# Side-chain swaps in a minibinder against ribonuclease VapC

The target is ribonuclease VapC from Pseudomonadota.

Target sequence: MYLLDTNIVSELRRPRPHGAVLAWLESVPDQDLHLAAVTLAEIQAGIEITREQDTAKAAEIESWLDQVAVTYNILDTDGSVFRAWARLMHRQQDHLIEDALIAATAQVHDLTVVTRNIADFERFDVRIFNPFAPR

Starting binder sequence: MSEEPTKPSEEDYDLARELARKLAREYPRLARFLLYFRIRAVRRRGEDVYFEFVAPNGEIIIIGMSPSGDIRVFGENSEELARRLYEILARR

In silico complex, binder last:
């Protein structure tokens, strides 16, 4: 049903997570919440940067990412997803690589992308939901 | 005993990872609820291990795990948290 953008998952780590996002997440059945594999990669990349400066903080975030990875339904990036991604990335700038992987995952699995940044996904033919706004 | 704050060690995070896998299998709604919380401490009491999770709003969940892997869940400082935990555990 839903594919969470990386910023939705990262909201859970903010000092003051947005209440509407928390309420919406609580309202959705477990089987309807999915993450793309690229979301784990994006968060891990941030952990590695943090590890260069603060190993204790990196360990904390990595432990949390381990919880995320076993708690949500993780959708692997297989050949179908990469082919959809290549179609979406035609003539697109490199900074869109990760968003296009999320969009491609959503297309292949017929899911709605959940994000704060509607504009980032409007160029990709996918359904979008912003939990920050509907409250 | 010591009342000074401590940060979890790498060994404590390994234990937390083991707990997370167990919760995801056995109590998936609790596993999701705990993503709002951060592990603050891991304490040993006798043969049991206790995991202290703290939310940004100050709510605390304590999870005890026996050597056999049995889980006990406690909410602290809030009747509302205790009620939510009861509902979460009852729904499976």
């Amino acid at each position: 049903m839903y594919l969470l953008d990386t910023n939705i998952v990262s909201e859970l780590r903010r000092p003051r997570p947005h209440g509407a996002v928390l309420a919406w997440l609580e309202s959705v059945p477990d089987q309807d919440l999915h993450l793309a594999a690229v979301t784990l990669a994006e968060i891990q990349a941030g952990i590695e940067i943090t590890r260069e400066q603060d190993t204790a903080k990196a360990a904390e975030i990595e432990s949390w990412l381990d919880q995320v990875a076993v708690t949500y339904n993780i959708l692997d990036t297989d050949g179908s997803v990469f082919r959809a991604w290549a179609r979406l990335m035609h003539r697109q700038q490199d900074h869109l690589i990760e968003d296009a992987l999320i969009a491609a995952t959503a297309q292949v699995h017929d899911l709605t992308v959940v994000t704060r940044n509607i504009a980032d996904f409007e160029r990709f033919d996918v359904r979008i939901f912003n939990p920050f706004a509907p409250r | 005993m010591s009342e000074e704050p401590t940060k979890p060690s790498e060994e404590d995070y390994d234990l937390a990872r083991e707990l997370a896998r167990k919760l995801a299998r056995e109590y998936p709604r609790l596993a999701r609820f705990l993503l709002y919380f951060r592990i603050r401490a891991v304490r040993r009491r006798g043969e049991d291990v206790y995991f202290e999770f703290v939310a940004p709003n100050g709510e605390i969940i304590i999870i005890g795990m026996s050597p056999s892997g049995d889980i006990r869940v406690f909410g602290e400082n809030s009747e509302e948290l205790a009620r939510r935990l009861y509902e979460i555990l009852a729904r499976r």

All structures and binding outcomes here are computed predictions, and none has been tested by experiment.

## The binder's helices

The first step, R84M, replaces an arginine in the binder's third helix that forms a salt bridge with target Glu26. I would call it neutral for predicted binding, and it is not kept. Met84 only grazes Glu26, which suggests that the salt bridge contributes little.

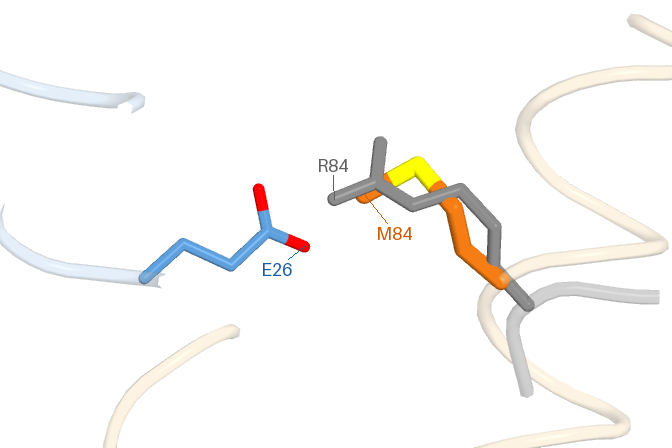
R84M beside target Glu26, with the old side chain in gray, the new one in orange and target residues in blue. Each close-up shows one of several predicted models, with close polar atoms joined by dashes; the discussion ignores those that don't recur across predictions.

A20L enlarges an alanine in the first helix that rests against target Gln67. It yields a binder predicted to grip the target far less firmly than the running best, and is dropped. No reliable bound arrangement emerges, probably because the helix lies too close to the target here to admit a leucine.

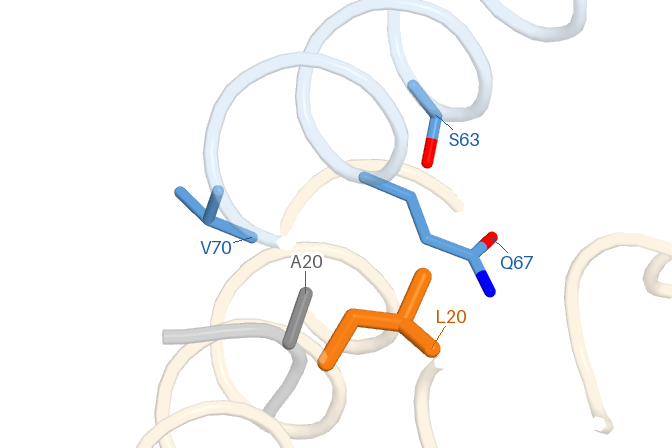
A20L with target Ser63, Gln67 and Val70.

L35K alters a leucine in the second helix that packs among target Leu12, Gln67, Val68, Thr71 and Tyr72, while making a backbone hydrogen bond to Trp64. If it is introduced, the predicted verdict is severe impairment, so the leucine stays. The variant has no dependable placement on the target. Burying a charge in this largely nonpolar pocket is likely to be costly.

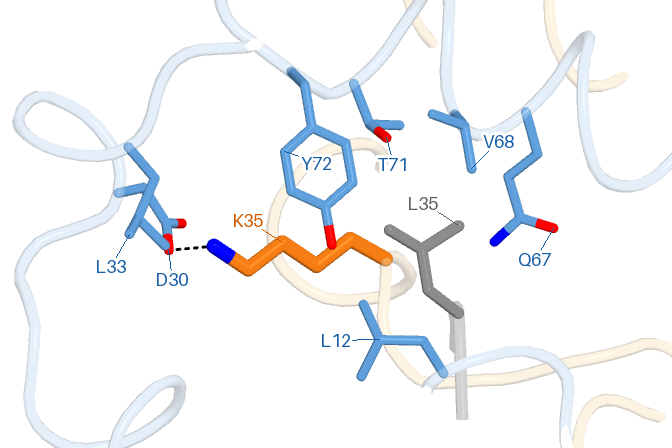
L35K with target Leu12, Asp30, Leu33, Gln67, Val68, Thr71 and Tyr72.

L35M puts methionine into the same pocket. I would call it a heavy loser for predicted binding, and it too is discarded. Met35 keeps the backbone bond and most of the packing but loses target Tyr72. A flexible, unbranched chain may fit the site less well than leucine, however similar its hydrophobicity.

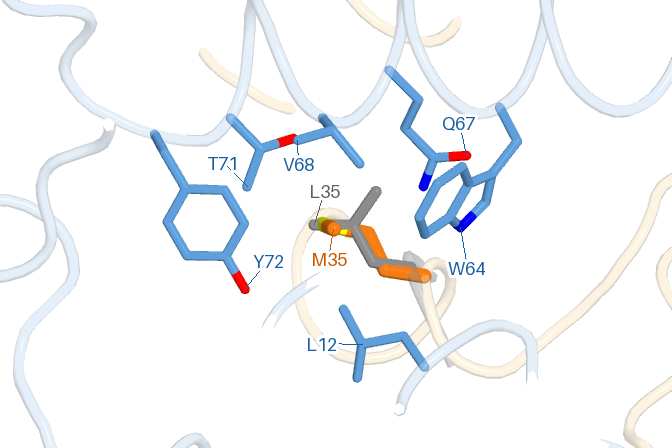
L35M with target Leu12, Trp64, Gln67, Val68, Thr71 and Tyr72.

## The second strand and the surroundings of the pocket

F53Y adds a hydroxyl to a ring in the binder's second strand that only brushes target Gln67. The resulting binder is predicted to grip more firmly, and it becomes the running best. Tyr53 stays just as marginal to Gln67, while binder Lys7 now lies against target Ala56. The local contacts do not explain the gain, though a small adjustment of the binder's fold or seating could.

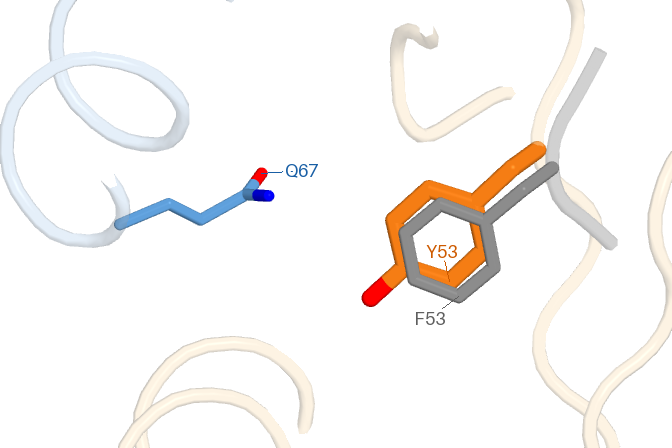
F53Y beside target Gln67.

L35I moves the branch point of the leucine seated between target Leu12, Val68 and Tyr72. The predicted verdict is impairment, though milder than with methionine, and the swap is rejected. Ile35 retains the leucine's partners and adds packing against Trp64, and binder Leu34 gains a backbone hydrogen bond to target Gln67. These additions do not account for a loss. Branching next to the backbone may suit the helix or the pocket less well.

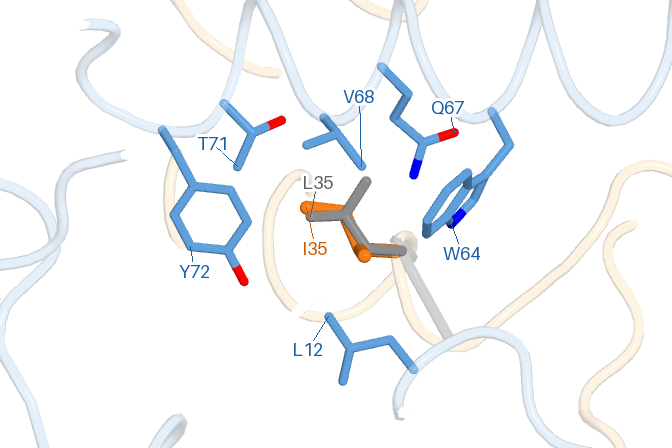
L35I with target Leu12, Trp64, Gln67, Val68, Thr71 and Tyr72.

A31Q lengthens a second-helix alanine that just reaches target Thr71. I would call it neutral for predicted binding, and the running best is unchanged. Gln31 lies against Thr71 and hydrogen-bonds to both it and Gln67, while binder Lys7 loses target Ala56. The new bonds may do little more than replace bonds to water.

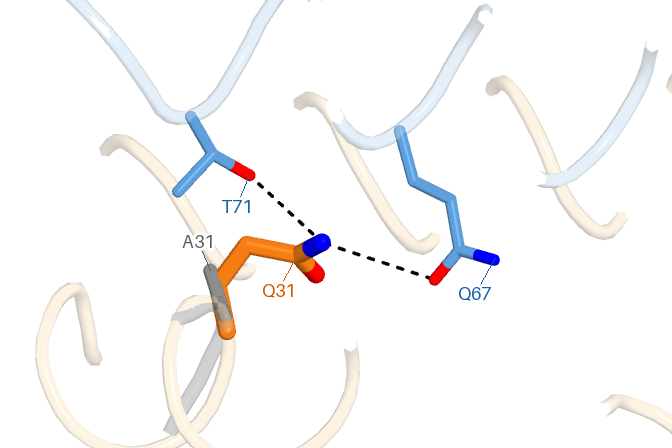
A31Q with target Gln67 and Thr71.

P56Y replaces a loop proline that sits against target Pro15. It yields a binder expected to hold the target less firmly, and is set aside. Tyr56 contacts both Arg14 and Pro15, and binder Tyr36 shifts from target Pro17 to Leu12. The bulky ring may disturb the neighbouring packing more than its extra reach repays.

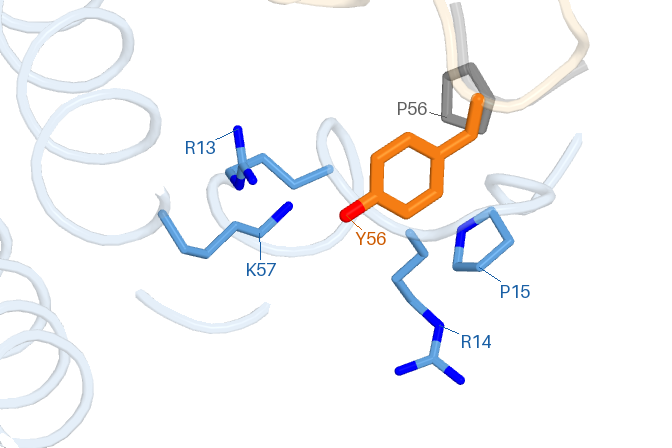
P56Y with target Arg13, Arg14, Pro15 and Lys57.

A24R extends a first-helix alanine that rests on target Val70. With this swap the predicted verdict is no change, and the alanine stays. Arg24 packs against Val70 and Thr71, and hydrogen-bonds to Asn73 and the Thr71 backbone. There is evidently room for a long side chain, but the cost of immobilizing it may cancel the benefit.

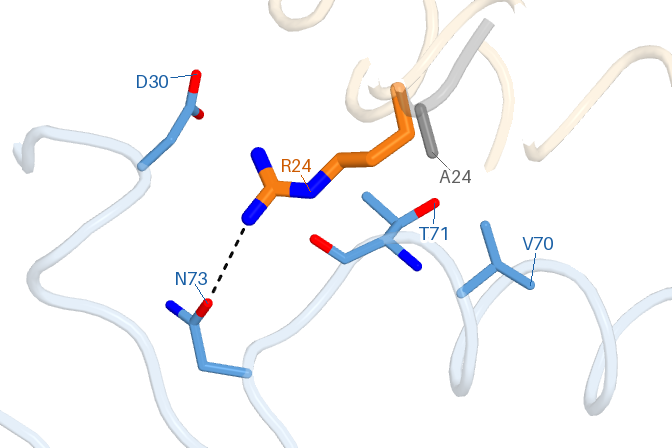
A24R with target Asp30, Val70, Thr71 and Asn73.

## The second helix and the first strand

L35F offers an aromatic ring to the pocket that the leucine occupies, between target Leu12, Gln67, Val68, Thr71 and Tyr72. I would call it a loser for predicted binding by a wide margin, and it is not retained. Phe35 has the same partners as leucine, but its neighbours move. Binder Ala31 gains a backbone hydrogen bond to target Gln67, Arg32 loses target Leu33, and Tyr36 trades target Pro17 for Leu12. The ring seems to fit only by unsettling the helix around it.

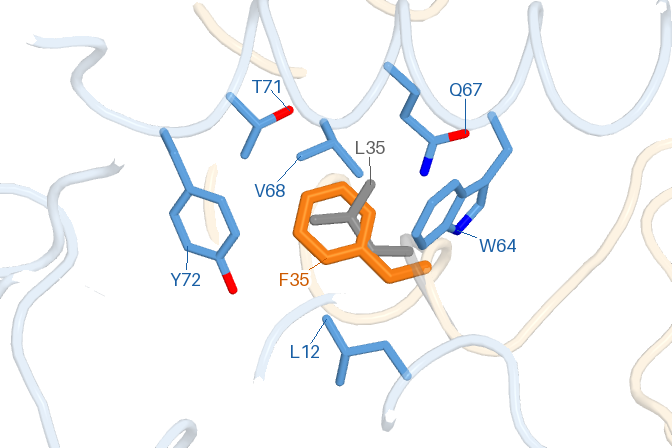
L35F with target Leu12, Trp64, Gln67, Val68, Thr71 and Tyr72.

Y36R changes the next residue along, a tyrosine lying against target Pro17 and Leu22. Compared to the running best, this binder is predicted to grip more firmly, and the swap is carried forward alongside F53Y. Arg36 keeps Leu22, gives up Pro17 and forms no salt bridge, so the contacts leave the gain unexplained. Perhaps its aliphatic stem covers Leu22 adequately while the charged tip stays in water.

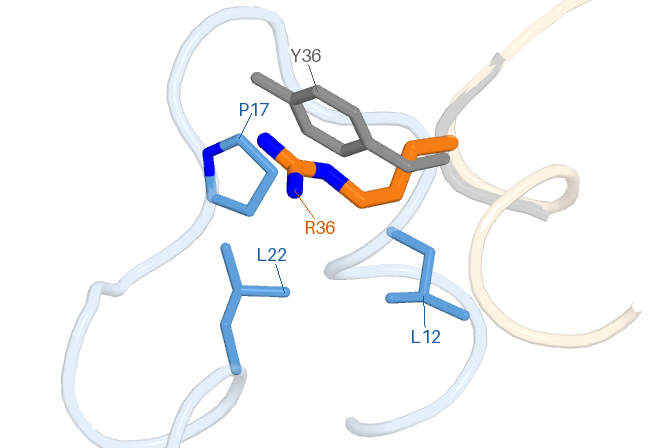
Y36R with target Leu12, Pro17 and Leu22.

L34F/L35M/P56A changes a leucine that skims target Gln67, the pocket leucine, and the proline against target Pro15. Together they bring a large predicted impairment, and none is kept. Phe34 still only skims Gln67, Ala56 still meets Pro15, and Met35 lacks the leucine's contact with target Leu12. Since L35M was very damaging alone, it could suffice to explain the result, and the other swaps cannot be judged.

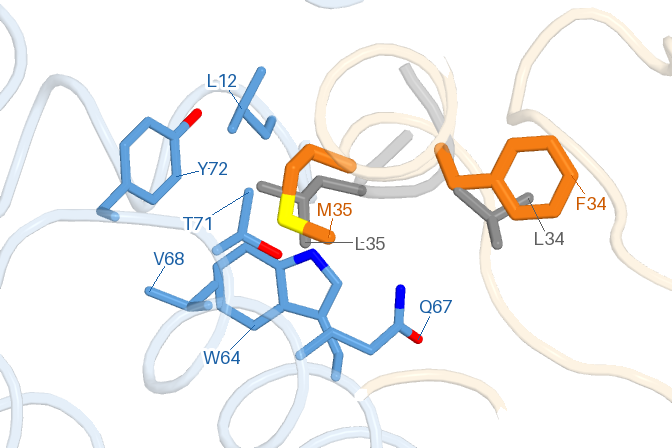
L35M and L34F with target Leu12, Trp64, Gln67, Val68, Thr71 and Tyr72.

L35I is tried again on the running best that now carries Arg36, where the leucine has its usual pocket partners. I would again call it a loser for predicted binding, and leucine remains. Ile35 preserves those contacts and adds packing against target Trp64, as before. The repetition suggests that the preference for leucine holds with either tyrosine or arginine next door.

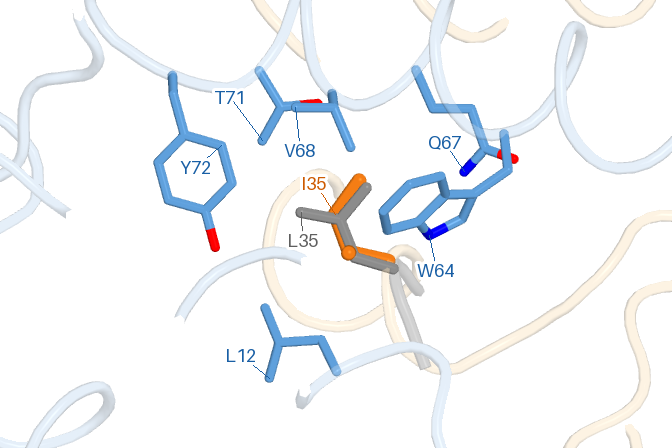
L35I with target Leu12, Trp64, Gln67, Val68, Thr71 and Tyr72.

R32L/R36L/N57Y replaces two arginines and a loop asparagine. Binder Arg32 hydrogen-bonds to the backbone of target Leu25 and Val28, forms a salt bridge with Asp30, and lies against Leu33 and Thr71. Binder Arg36 covers target Leu22, and Asn57 is at the fringe of target Pro15. The variant is predicted to grip far less firmly and is discarded. It finds no convincing way to sit on the target. Leucine cannot reproduce the polar bonds of Arg32, a plausible cause, although this step does not separate the swaps.

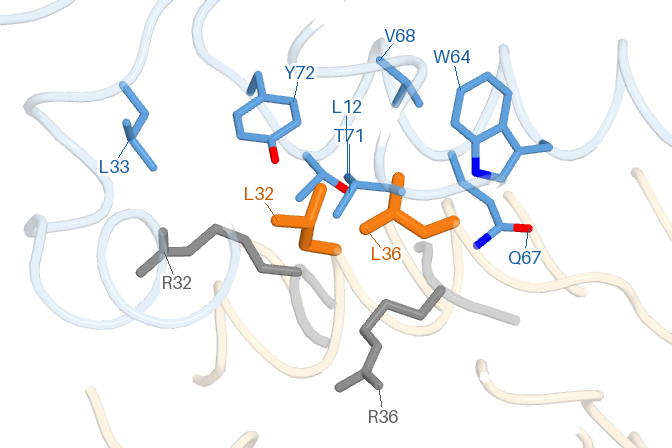
R32L and R36L, laid onto the earlier design's pose, with target Leu12, Leu33, Trp64, Gln67, Val68, Thr71 and Tyr72.

L35K/R36F/R38Y changes the pocket leucine, the arginine over target Leu22, and a first-strand arginine that touches target Glu60 while lying near the like charge of target Arg13. The predicted verdict is severe impairment, and the running best stands. Again there is no trustworthy bound structure. L35K had that effect on its own, so little can be learned about either aromatic residue.

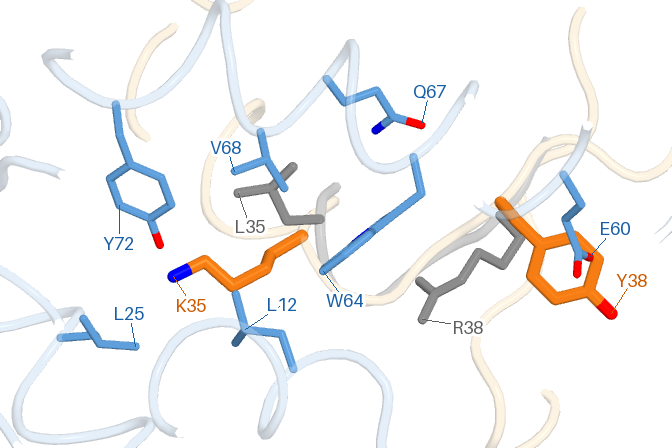
L35K and R38Y, laid onto the earlier design's pose, with target Leu12, Leu25, Glu60, Trp64, Gln67, Val68 and Tyr72.

## The outer surface, the sheet and the loop

A90K places a charge on the third helix, at an alanine with no persistent target contact. I would call it neutral for predicted binding, and it is not adopted. Lys90 also stays clear of the target, which probably explains the indifference.

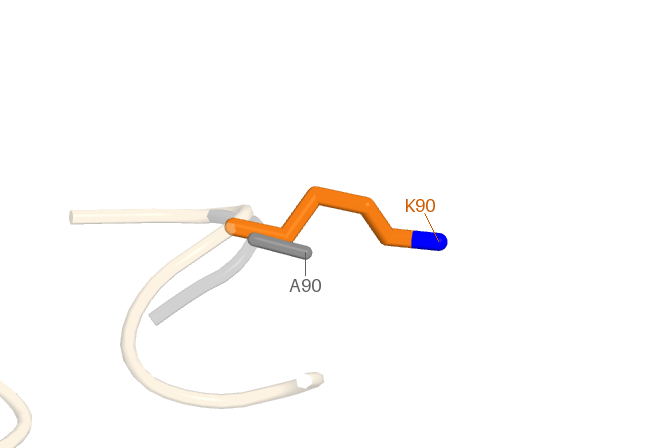
A90K, with no target residue near enough to be drawn.

R72E reverses a charge on the binder's fourth strand, where the arginine likewise has no lasting partner on the target. It yields a binder predicted to grip about as firmly as the running best, and is left out. The glutamate makes no stable contact either, so charge at this position appears to matter little.

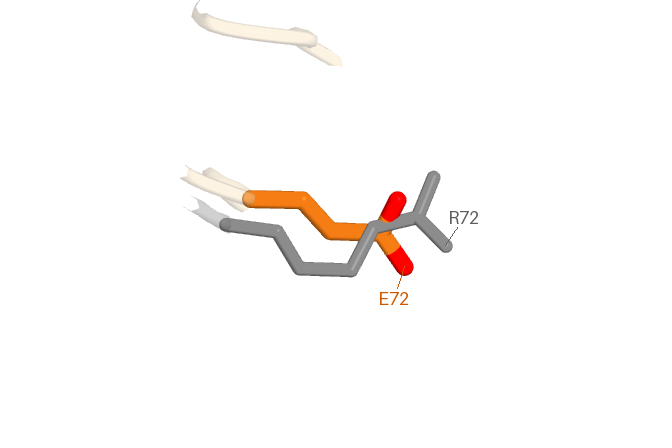
R72E, with no target residue near enough to be drawn.

R38L/P56E/M65Y replaces the arginine near target Arg13 and Glu60, the proline against target Pro15, and a third-strand methionine with no regular target contact. The predicted verdict is improvement, and all three swaps enter the running best. Leu38 packs against target Glu60 and Trp64, and Glu56 against Arg14 and Pro15. Tyr65 remains out of contact, and binder Tyr13 loses target Glu60.

Leucine may help by removing a repulsion from Arg13 while covering a nonpolar ring. Glutamate may suit this arginine-rich stretch better than tyrosine, which reached the same residues, although it forms no salt bridge. Neither explanation is tested separately, so the gain belongs to the combination.

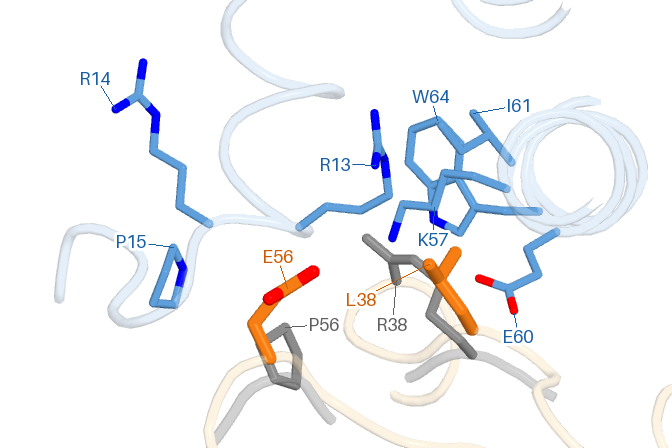
R38L and P56E with target Arg13, Arg14, Pro15, Lys57, Glu60, Ile61 and Trp64.

## The interface as a whole

The best design carries Y36R/R38L/F53Y/P56E/M65Y. It is predicted to bind far better than the starting design, and its interface is modelled with confidence.

Final binder sequence: MSEEPTKPSEEDYDLARELARKLAREYPRLARFLLRFLIRAVRRRGEDVYFEYVAENGEIIIIGYSPSGDIRVFGENSEELARRLYEILARR

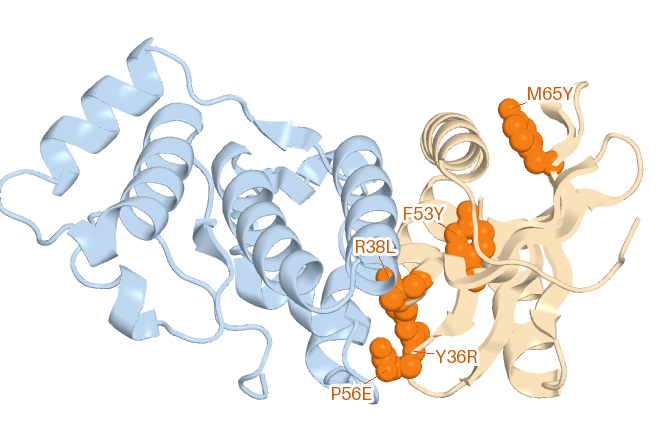
The final complex, with the target in pale blue, the binder in pale orange and side chains that differ from the start as orange spheres.

The predictions favor, above all, leucine at binder position 35, in the pocket formed by target Leu12, Gln67, Val68, Thr71 and Tyr72. Charge is disfavored there, but so are methionine, phenylalanine and, less severely, isoleucine. Beside it, Arg32 ties the binder to target Asp30 and the backbone of Leu25 and Val28. It seems worth preserving, although it was never changed alone.

The binder's first helix follows the target's helix, with Tyr13 on Ala59 and Ser63, Arg17 paired with Asp66, and Arg21 and Ala24 on Val70. Position 20, facing target Gln67, appears to need a small side chain. Binder Arg29 also bonds to the backbone of target Glu26, and Arg40 pairs with target Glu60 despite the nearby Lys57, though neither was varied.

Around this core, the predictions prefer arginine to tyrosine at binder position 36 and tyrosine to phenylalanine at 53. They favor Leu38 against target Trp64, Glu56 by target Arg14 and Pro15, and Tyr65 as a set, while disfavoring tyrosine at 56. Extra hydrogen bonds from positions 24 and 31, and changes of charge at 72, 84 and 90, bring no predicted gain. Overall, the predictions reward a close match of shape at the pocket more than the accumulation of contacts.